A tyrosine, the only one in the site, sits in a loop just ahead of a helix carrying exposed glutamates and hydrophobic side chains. This patch, with a neighbouring strand, belongs to an anti-sigma B factor antagonist from Alteromonadales, and the binder is a nanobody.

Target sequence: MNTESEKHTVLTPENLTIYEALEIQVLFATALTQHQKIEVNLSQVTEIDCAGLQLMVALKRDALKQKKSMIYTAHSREVIALLALFNMTQFFGDPVVL

Starting nanobody: QVQLVESGGGLVQAGGSLRLSCAVSGRTYSIVAMGWFRQAPGKEREFVATINWGGGSTLYADSVKGRFTISRDTAKNMVFLQMNSLKIEDTALYYCAVSLIAIGGDRFTEQYAAYWGQGTQVTVSS

A model of the two together, with the target as the first chain:
Amino acid sequence: MNTESEKHTVLTPENLTIYEALEIQVLFATALTQHQKIEVNLSQVTEIDCAGLQLMVALKRDALKQKKSMIYTAHSREVIALLALFNMTQFFGDPVVL
Amino acid sequence: QVQLVESGGGLVQAGGSLRLSCAVSGRTYSIVAMGWFRQAPGKEREFVATINWGGGSTLYADSVKGRFTISRDTAKNMVFLQMNSLKIEDTALYYCAVSLIAIGGDRFTEQYAAYWGQGTQVTVSS
């Protein structure tokens, strides 16, 4: 039973690469169907590539379309570096703390 | 991709012990957590135990706490479930499962499993 958790969940991926992309996409979609507020904690992300970045864009877009709250938090060095490379540090509207 | 093969199931008397194994192959560096689930005939699949792959922290269903122990061997890419003091109600098909994300505060539920094994039968007799 997860009544208050049904409103809010925290997801903590470790790899956001082409090798996990399809499975992670399904898990993100599942979280959106079950929760009103989704936090994705990025503190444990050690590997990320452009496929992972596309997953991040897709989740934010899908949450908006479903009128649900979704934030990215605690960005790891690897995530920060990729966002900076693509000039996307501000793209998601979530604070990035160095 | 990740492949899971369970073994160690069988017939055991109530009060006895059994150890299940789950061999993991493929892209094992993607694994965040592993767990055991079970399904008795006519019932929904239920959570049994989970272990975080990196840190080794564990969580158990209330019905098995104190009797079952989940463990892992990261060098051999194996997960185990030591089942002691078995009861007739522990009779079920036991599945190993993998998650690619950690779910903070919540138990590992079957909707968040990315990969499943085929299951190994455990039958507890009186």

All structures here are computed, and so is every judgement about binding; nothing is measured. Numbering runs sequentially along each chain, without an antibody scheme.

Initially, the nanobody's CDR1 meets target E14, N15, Y19 and E20, while CDR3 lies along the helix and hydrogen-bonds to the backbone of target V10 and T12. Each mutant is built on the best design so far, the incumbent, and compared with it.

## Mutant 1: S30I + A114V

In this model, S30I + A114V appears to leave the binder worse at binding the target. Binder S30 in CDR1 hydrogen-bonds to target E20, and A114 in CDR3 rests against target E23. The mutant has no reliable pose to inspect, but isoleucine cannot make serine's side-chain bond, and both replacements put more hydrocarbon beside acidic groups.

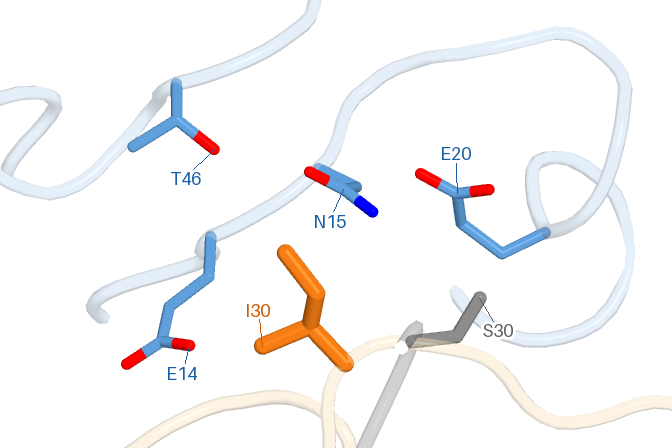
S30I near target E14, N15 and E20, with the old side chain gray, the new one orange and target residues blue. Only one of the repeated predictions is pictured each time, with dashes for its possible hydrogen bonds; the text follows the consensus of the predictions, so the two can differ.

## Mutant 2: V32M + I103P

The V32M + I103P variant should bind less tightly than the incumbent, according to the prediction. Binder V32 lies against target E14, while I103 only grazes target T9, V10 and L11. No convincing complex emerges. Proline might distort the CDR3 stretch that pairs with the target's backbone, though the longer methionine could also be responsible.

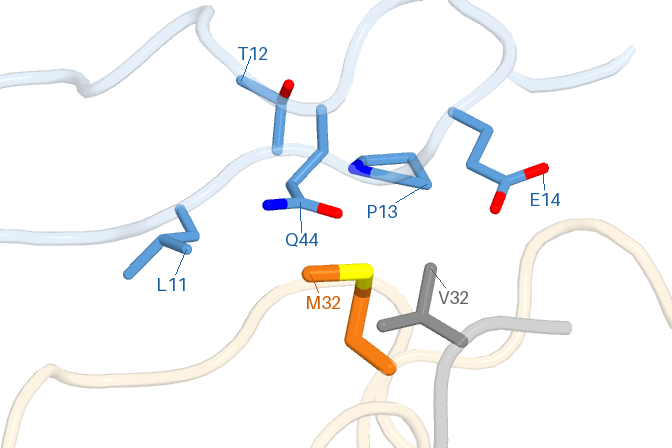
V32M beside target L11, T12, P13 and E14.

## Mutant 3: S30A + I103L

Assuming the binder acquires S30A + I103L, the complex is predicted to be less stable. Its geometry is uncertain. Alanine removes the hydroxyl that bonds to target E20, as isoleucine did, which suggests that binder position 30 needs a polar group. The leucine at lightly engaged position 103 remains a possible contributor.

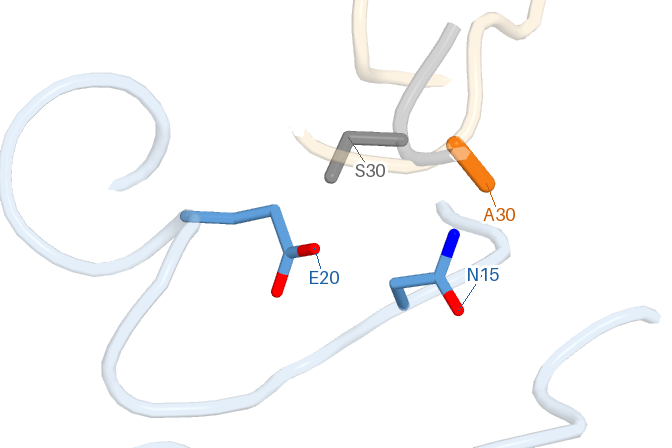
S30A laid onto the earlier pose, near target N15 and E20.

## Mutant 4: I101V + Y112H

I101V + Y112H appears to weaken binding in the model, and no pose can be trusted. In the incumbent, binder I101 nestles among target L11, T12, P13, I24 and L27. Binder Y112 covers target L27, T30 and A31 and hydrogen-bonds to H35. Both replacements shrink side chains, plausibly leaving the helix less well covered.

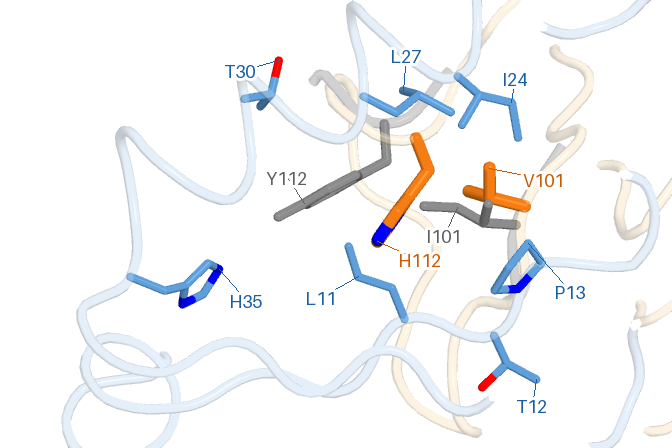
I101V + Y112H laid onto the earlier pose, with target L11, I24, L27 and H35.

## Mutant 5: I103F + Y112I

The I103F + Y112I variant is expected to bind less tightly than the incumbent. Isoleucine at binder position 112 stays hydrophobic but lacks the ring and the hydroxyl that reaches target H35. Phenylalanine at 103 adds bulk beside the target's strand. Without a dependable structure, the two effects cannot be separated.

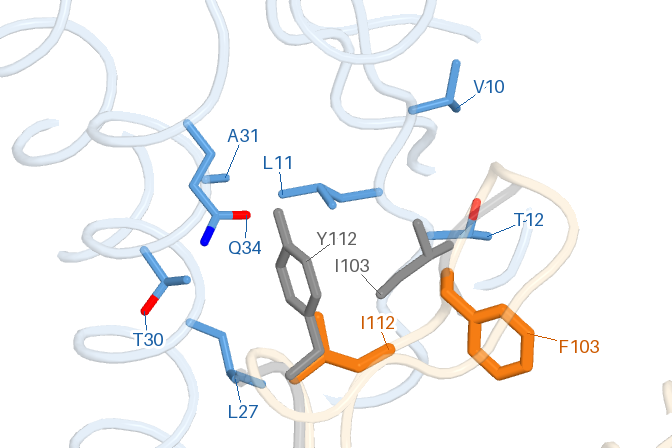
I103F + Y112I laid onto the earlier pose, with target V10, L11, L27 and T30.

## Mutant 6: R27D + Y112F

With R27D + Y112F, the computed complex is less stable, and its arrangement is unresolved. Binder R27 in CDR1 leans on target Y19; aspartate is shorter and brings negative charge toward an already acidic surface. Phenylalanine keeps the ring at 112 but cannot hydrogen-bond to target H35. Either change could account for the result.

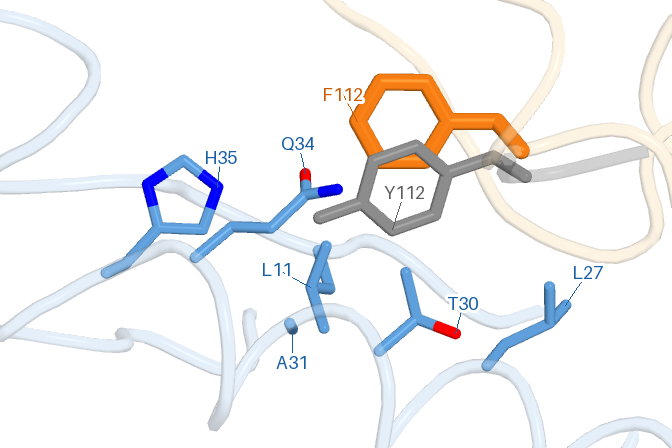
Y112F laid onto the earlier pose, near target L27, T30, A31 and H35.

## Mutant 7: L100Y + Y112H

In this model, L100Y + Y112H appears to make a poorer binder, again without a credible pose. Binder L100 in CDR3 fits against target E20 and E23, where tyrosine may be too large. Y112H is shared with mutant 4, which casts suspicion on it, although it is never tested alone. The starting design remains the incumbent.

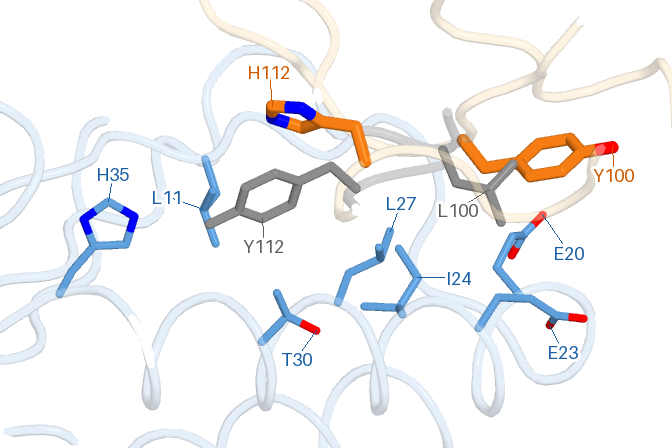
L100Y + Y112H laid onto the earlier pose, with target E20, E23, L27 and H35.

## Mutant 8: Y29R + Y115H

The Y29R + Y115H variant should, by prediction, bind far more tightly than the incumbent. Binder Y29 offers a backbone hydrogen bond to target N15. Arginine instead forms salt bridges with target E14 and E47, lies against N15 and hydrogen-bonds to T46, a good match for this acidic, polar corner. Binder H115 keeps the tyrosine's hydrogen bond to target E23, with less packing.

The pose also shifts: binder V32 moves from target E14 onto L11, T12 and P13, while binder I101 leaves L11 and P13. Arginine is the likelier driver, but the replacements arrive together. Both carry forward.

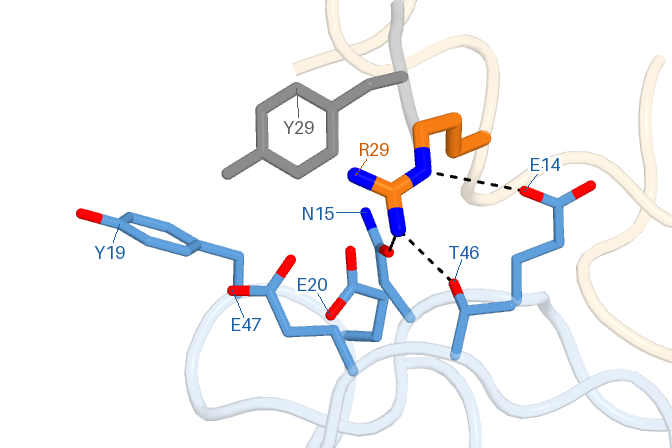
Y29R among target E14, N15, T46 and E47.

## Mutant 9: M34I + G104S

Assuming the binder acquires M34I + G104S, the complex is predicted to be more stable. In the shifted pose, binder G104 pairs backbone to backbone with target T9. Serine preserves that bond, packs against T9 and adds a side-chain hydrogen bond to its backbone, as a small hydroxyl can at an exposed strand edge.

Binder position 34 has no persistent target contact either way, so any contribution is probably indirect. Binder L100 loses touch with target P13, and I101 with target F28, yet this becomes the incumbent.

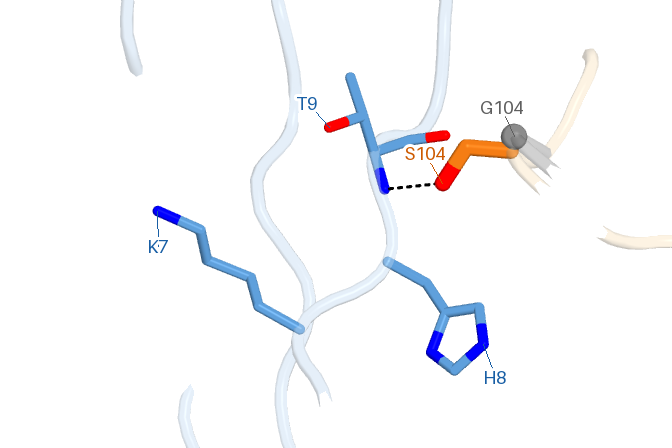
G104S alongside target K7, H8 and T9.

## Mutant 10: R29V + I101N

In the model, R29V + I101N appears to leave the binder far worse at binding, with no well-defined complex. Valine cannot reproduce binder R29's salt bridge to target E14 or its side-chain bonds to N15 and T46. Asparagine puts a polar amide where binder I101 now meets hydrophobic target V10 and L27. Both CDRs probably lose an anchor.

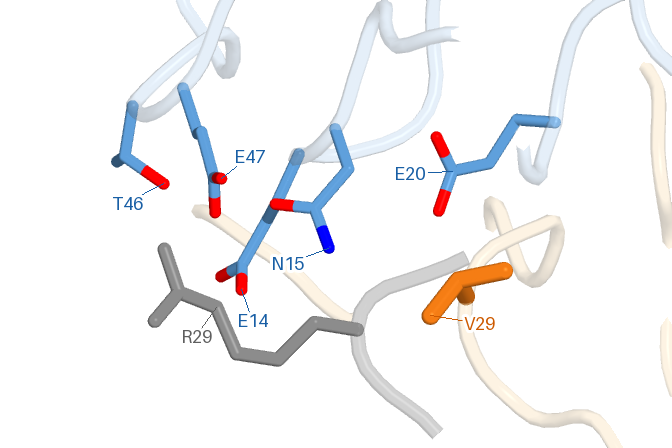
R29V near target E14, N15, T46 and E47.

## Mutant 11: A33I + R107P

The A33I + R107P variant is expected to bind more tightly than the incumbent. Neither binder position, 33 in CDR1 or 107 in CDR3, touches the target consistently before or after, so contacts do not explain the gain. Proline might stiffen CDR3, or isoleucine improve internal packing, but that is conjecture. Both replacements are kept.

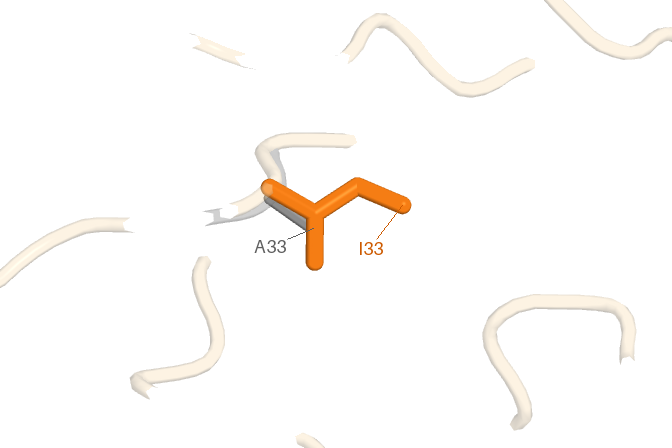
A33I, with no target residue close enough to draw.

## Mutant 12: R29Y + I101V

With R29Y + I101V, the modelled complex is less stable. Restored binder Y29 merely rests on target N15, giving up the salt bridge to E14 and the hydrogen bonds to E14, N15 and T46. Binder V101 still reaches target V10 and L27. That points toward losing arginine as the main cost, though the smaller valine may contribute.

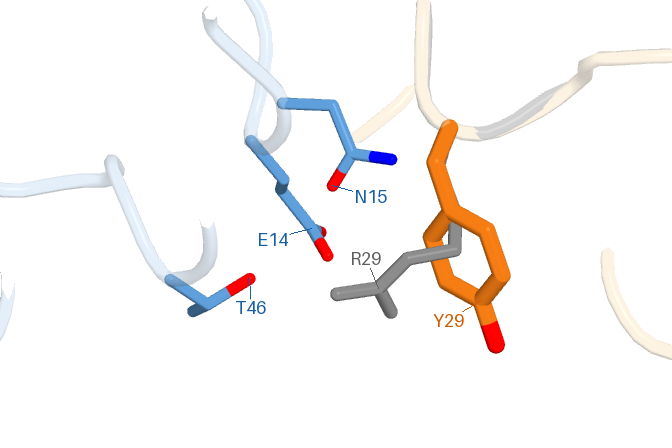
R29Y beside target E14, N15 and T46.

## Mutant 13: I31K + V32I

I31K + V32I appears to make the binder far worse in this model, leaving its placement uncertain. In CDR1, binder I31 only brushes target P13, while V32 sits against T12 and P13. Lysine could disturb the loop's own packing, or the extra carbon at 32 could crowd the target. Positive charge is evidently no automatic advantage near this acidic surface.

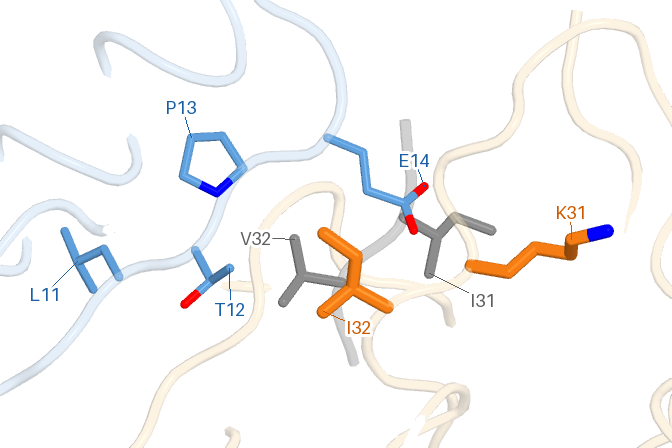
I31K + V32I near target L11, T12, P13 and E14.

## Mutant 14: S99I + D106N

The S99I + D106N variant is predicted to bind far less tightly than the incumbent, and yields no trustworthy pose. In CDR3, binder S99 just skims target L27, and D106 hydrogen-bonds to target H35. Asparagine can still hydrogen-bond but lacks the charge. Isoleucine may be too bulky for the base of the loop.

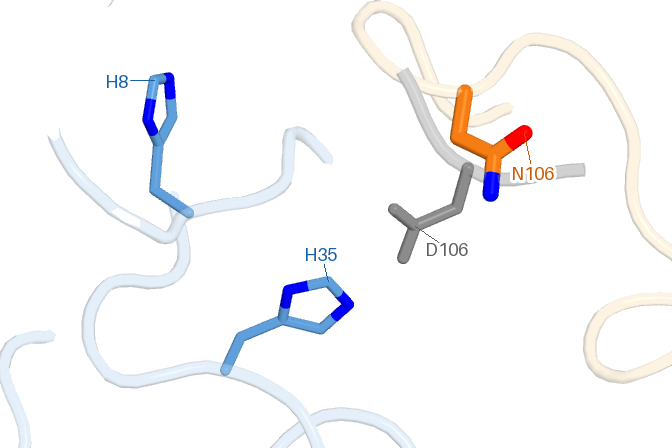
D106N near target H8 and H35.

## Mutant 15: R27Y + S99L

Assuming the binder acquires R27Y + S99L, the complex is expected to be far less stable. Binder Y27 still packs against target Y19 but forfeits the salt bridge that R27 now makes with target E20. Binder L99 finds no lasting contact.

Elsewhere, binder L100, I103 and D106 let go of target E20, A31 and H35 respectively. New contacts from binder I101 to target F28 and from S104 to the backbone of target H8 do not compensate. These scattered changes suggest that a larger residue at 99 displaces CDR3.

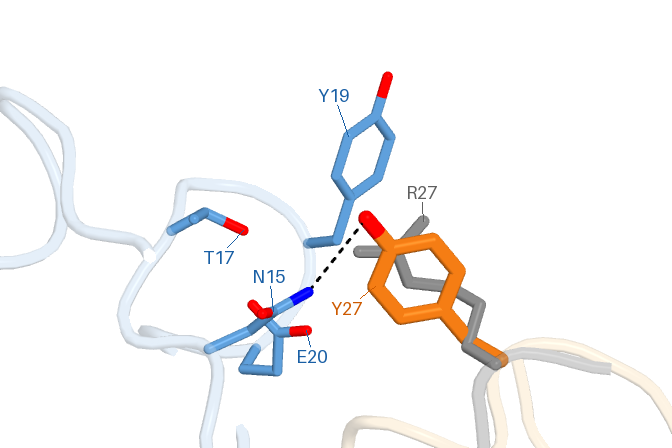
R27Y beside target T17, Y19 and E20.

## Mutant 16: L100V + Y112K

In this model, L100V + Y112K appears to weaken binding. The shorter binder V100 retains target E23 and I24 but no longer reaches E20. Binder Y112, which now covers target T30 and A31 and hydrogen-bonds to Q34, becomes a lysine that only glances off L27 and Q34.

Binder I103 also leaves target H8, and Q111 leaves target T30. Although binder I101 gains target I24 and D106 packs against H35, poorer coverage of the helix is a plausible cause.

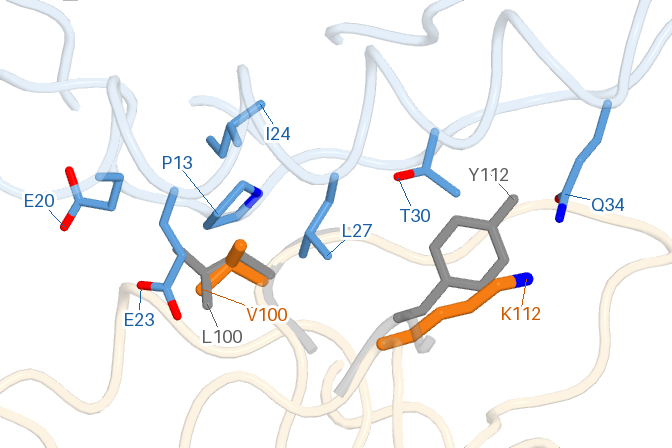
L100V + Y112K along target E20, E23, I24, L27, T30 and Q34.

## Mutant 17: R29K + S30N

The R29K + S30N variant should bind less tightly than the incumbent, going by the prediction. Binder N30 preserves serine's hydrogen bond and packing with target E20. Binder K29 keeps the charge, yet makes only marginal contact with target P13, E14 and N15. Arginine's broad guanidinium group, able to donate hydrogen bonds in several directions, seems to matter beyond charge.

Binder V32 also slips off target T12, while L100 and I101 regain target P13 and F28.

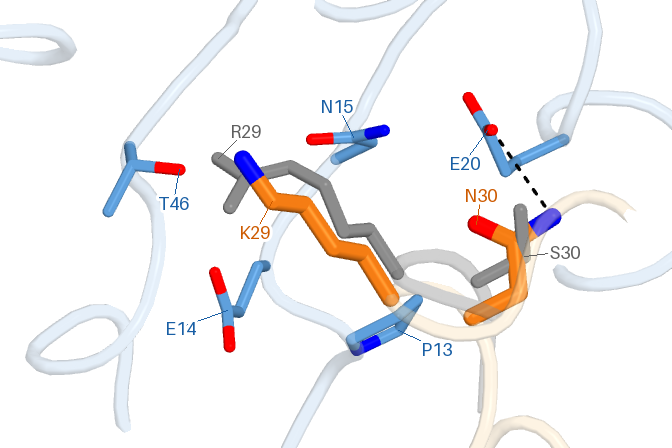
R29K + S30N with target P13, E14, N15, E20 and T46.

## Mutant 18: S99D + D106Q

With S99D + D106Q, the computed complex is less stable. Local contacts offer little explanation: binder D99 skims target L27 as serine does, and Q106 keeps the hydrogen bond to target H35.

Farther away, binder V32, L100 and I103 lose target T12, E20 and A31 respectively. Binder Y112 gains target L27 and a bond to A31's backbone, and S104 bonds to target H8's backbone. The loops seem to settle less favorably, with neither replacement singled out.

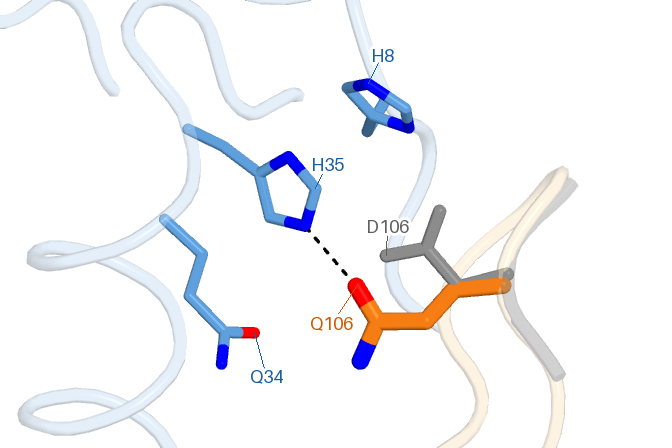
D106Q near target H8, Q34 and H35.

## What the target wants

The best design overall is mutant 11, carrying Y29R + A33I + M34I + G104S + R107P + Y115H. It is predicted to bind far better than the start, with a confidently modelled interface.

Final sequence: QVQLVESGGGLVQAGGSLRLSCAVSGRTRSIVIIGWFRQAPGKEREFVATINWGGGSTLYADSVKGRFTISRDTAKNMVFLQMNSLKIEDTALYYCAVSLIAISGDPFTEQYAAHWGQGTQVTVSS

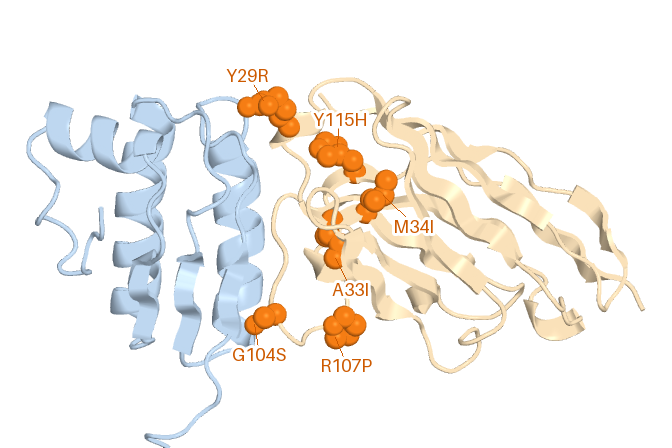
The final complex, with the target pale blue, the binder pale orange and side chains that differ from the start as orange spheres.

In CDR1, the predictions favor arginine at binder position 29, engaging target E14, N15 and T46, and another at 27, lying on target Y19 and pairing with E20. Position 30 suits a small hydrogen-bond donor for target E20, and 32 a compact valine against target T12 and P13.

In CDR3, they favor aliphatic side chains: L100 against target E20, E23 and I24, I101 against V10 and L27, and I103 against H8, V10 and A31. Binder A102 and S104 pair with the backbone of target L11 and T9. Binder Y112 covers target T30 and A31 and bonds to Q34, while binder D106 and H115 supply polar partners for target H35 and E23.

Because every mutant pairs two replacements, single-position preferences remain inferences. With that limit, the predictions argue against giving up either CDR1 arginine, removing the donor at 30, enlarging S99, putting a polar residue at 101 or replacing the tyrosine at 112.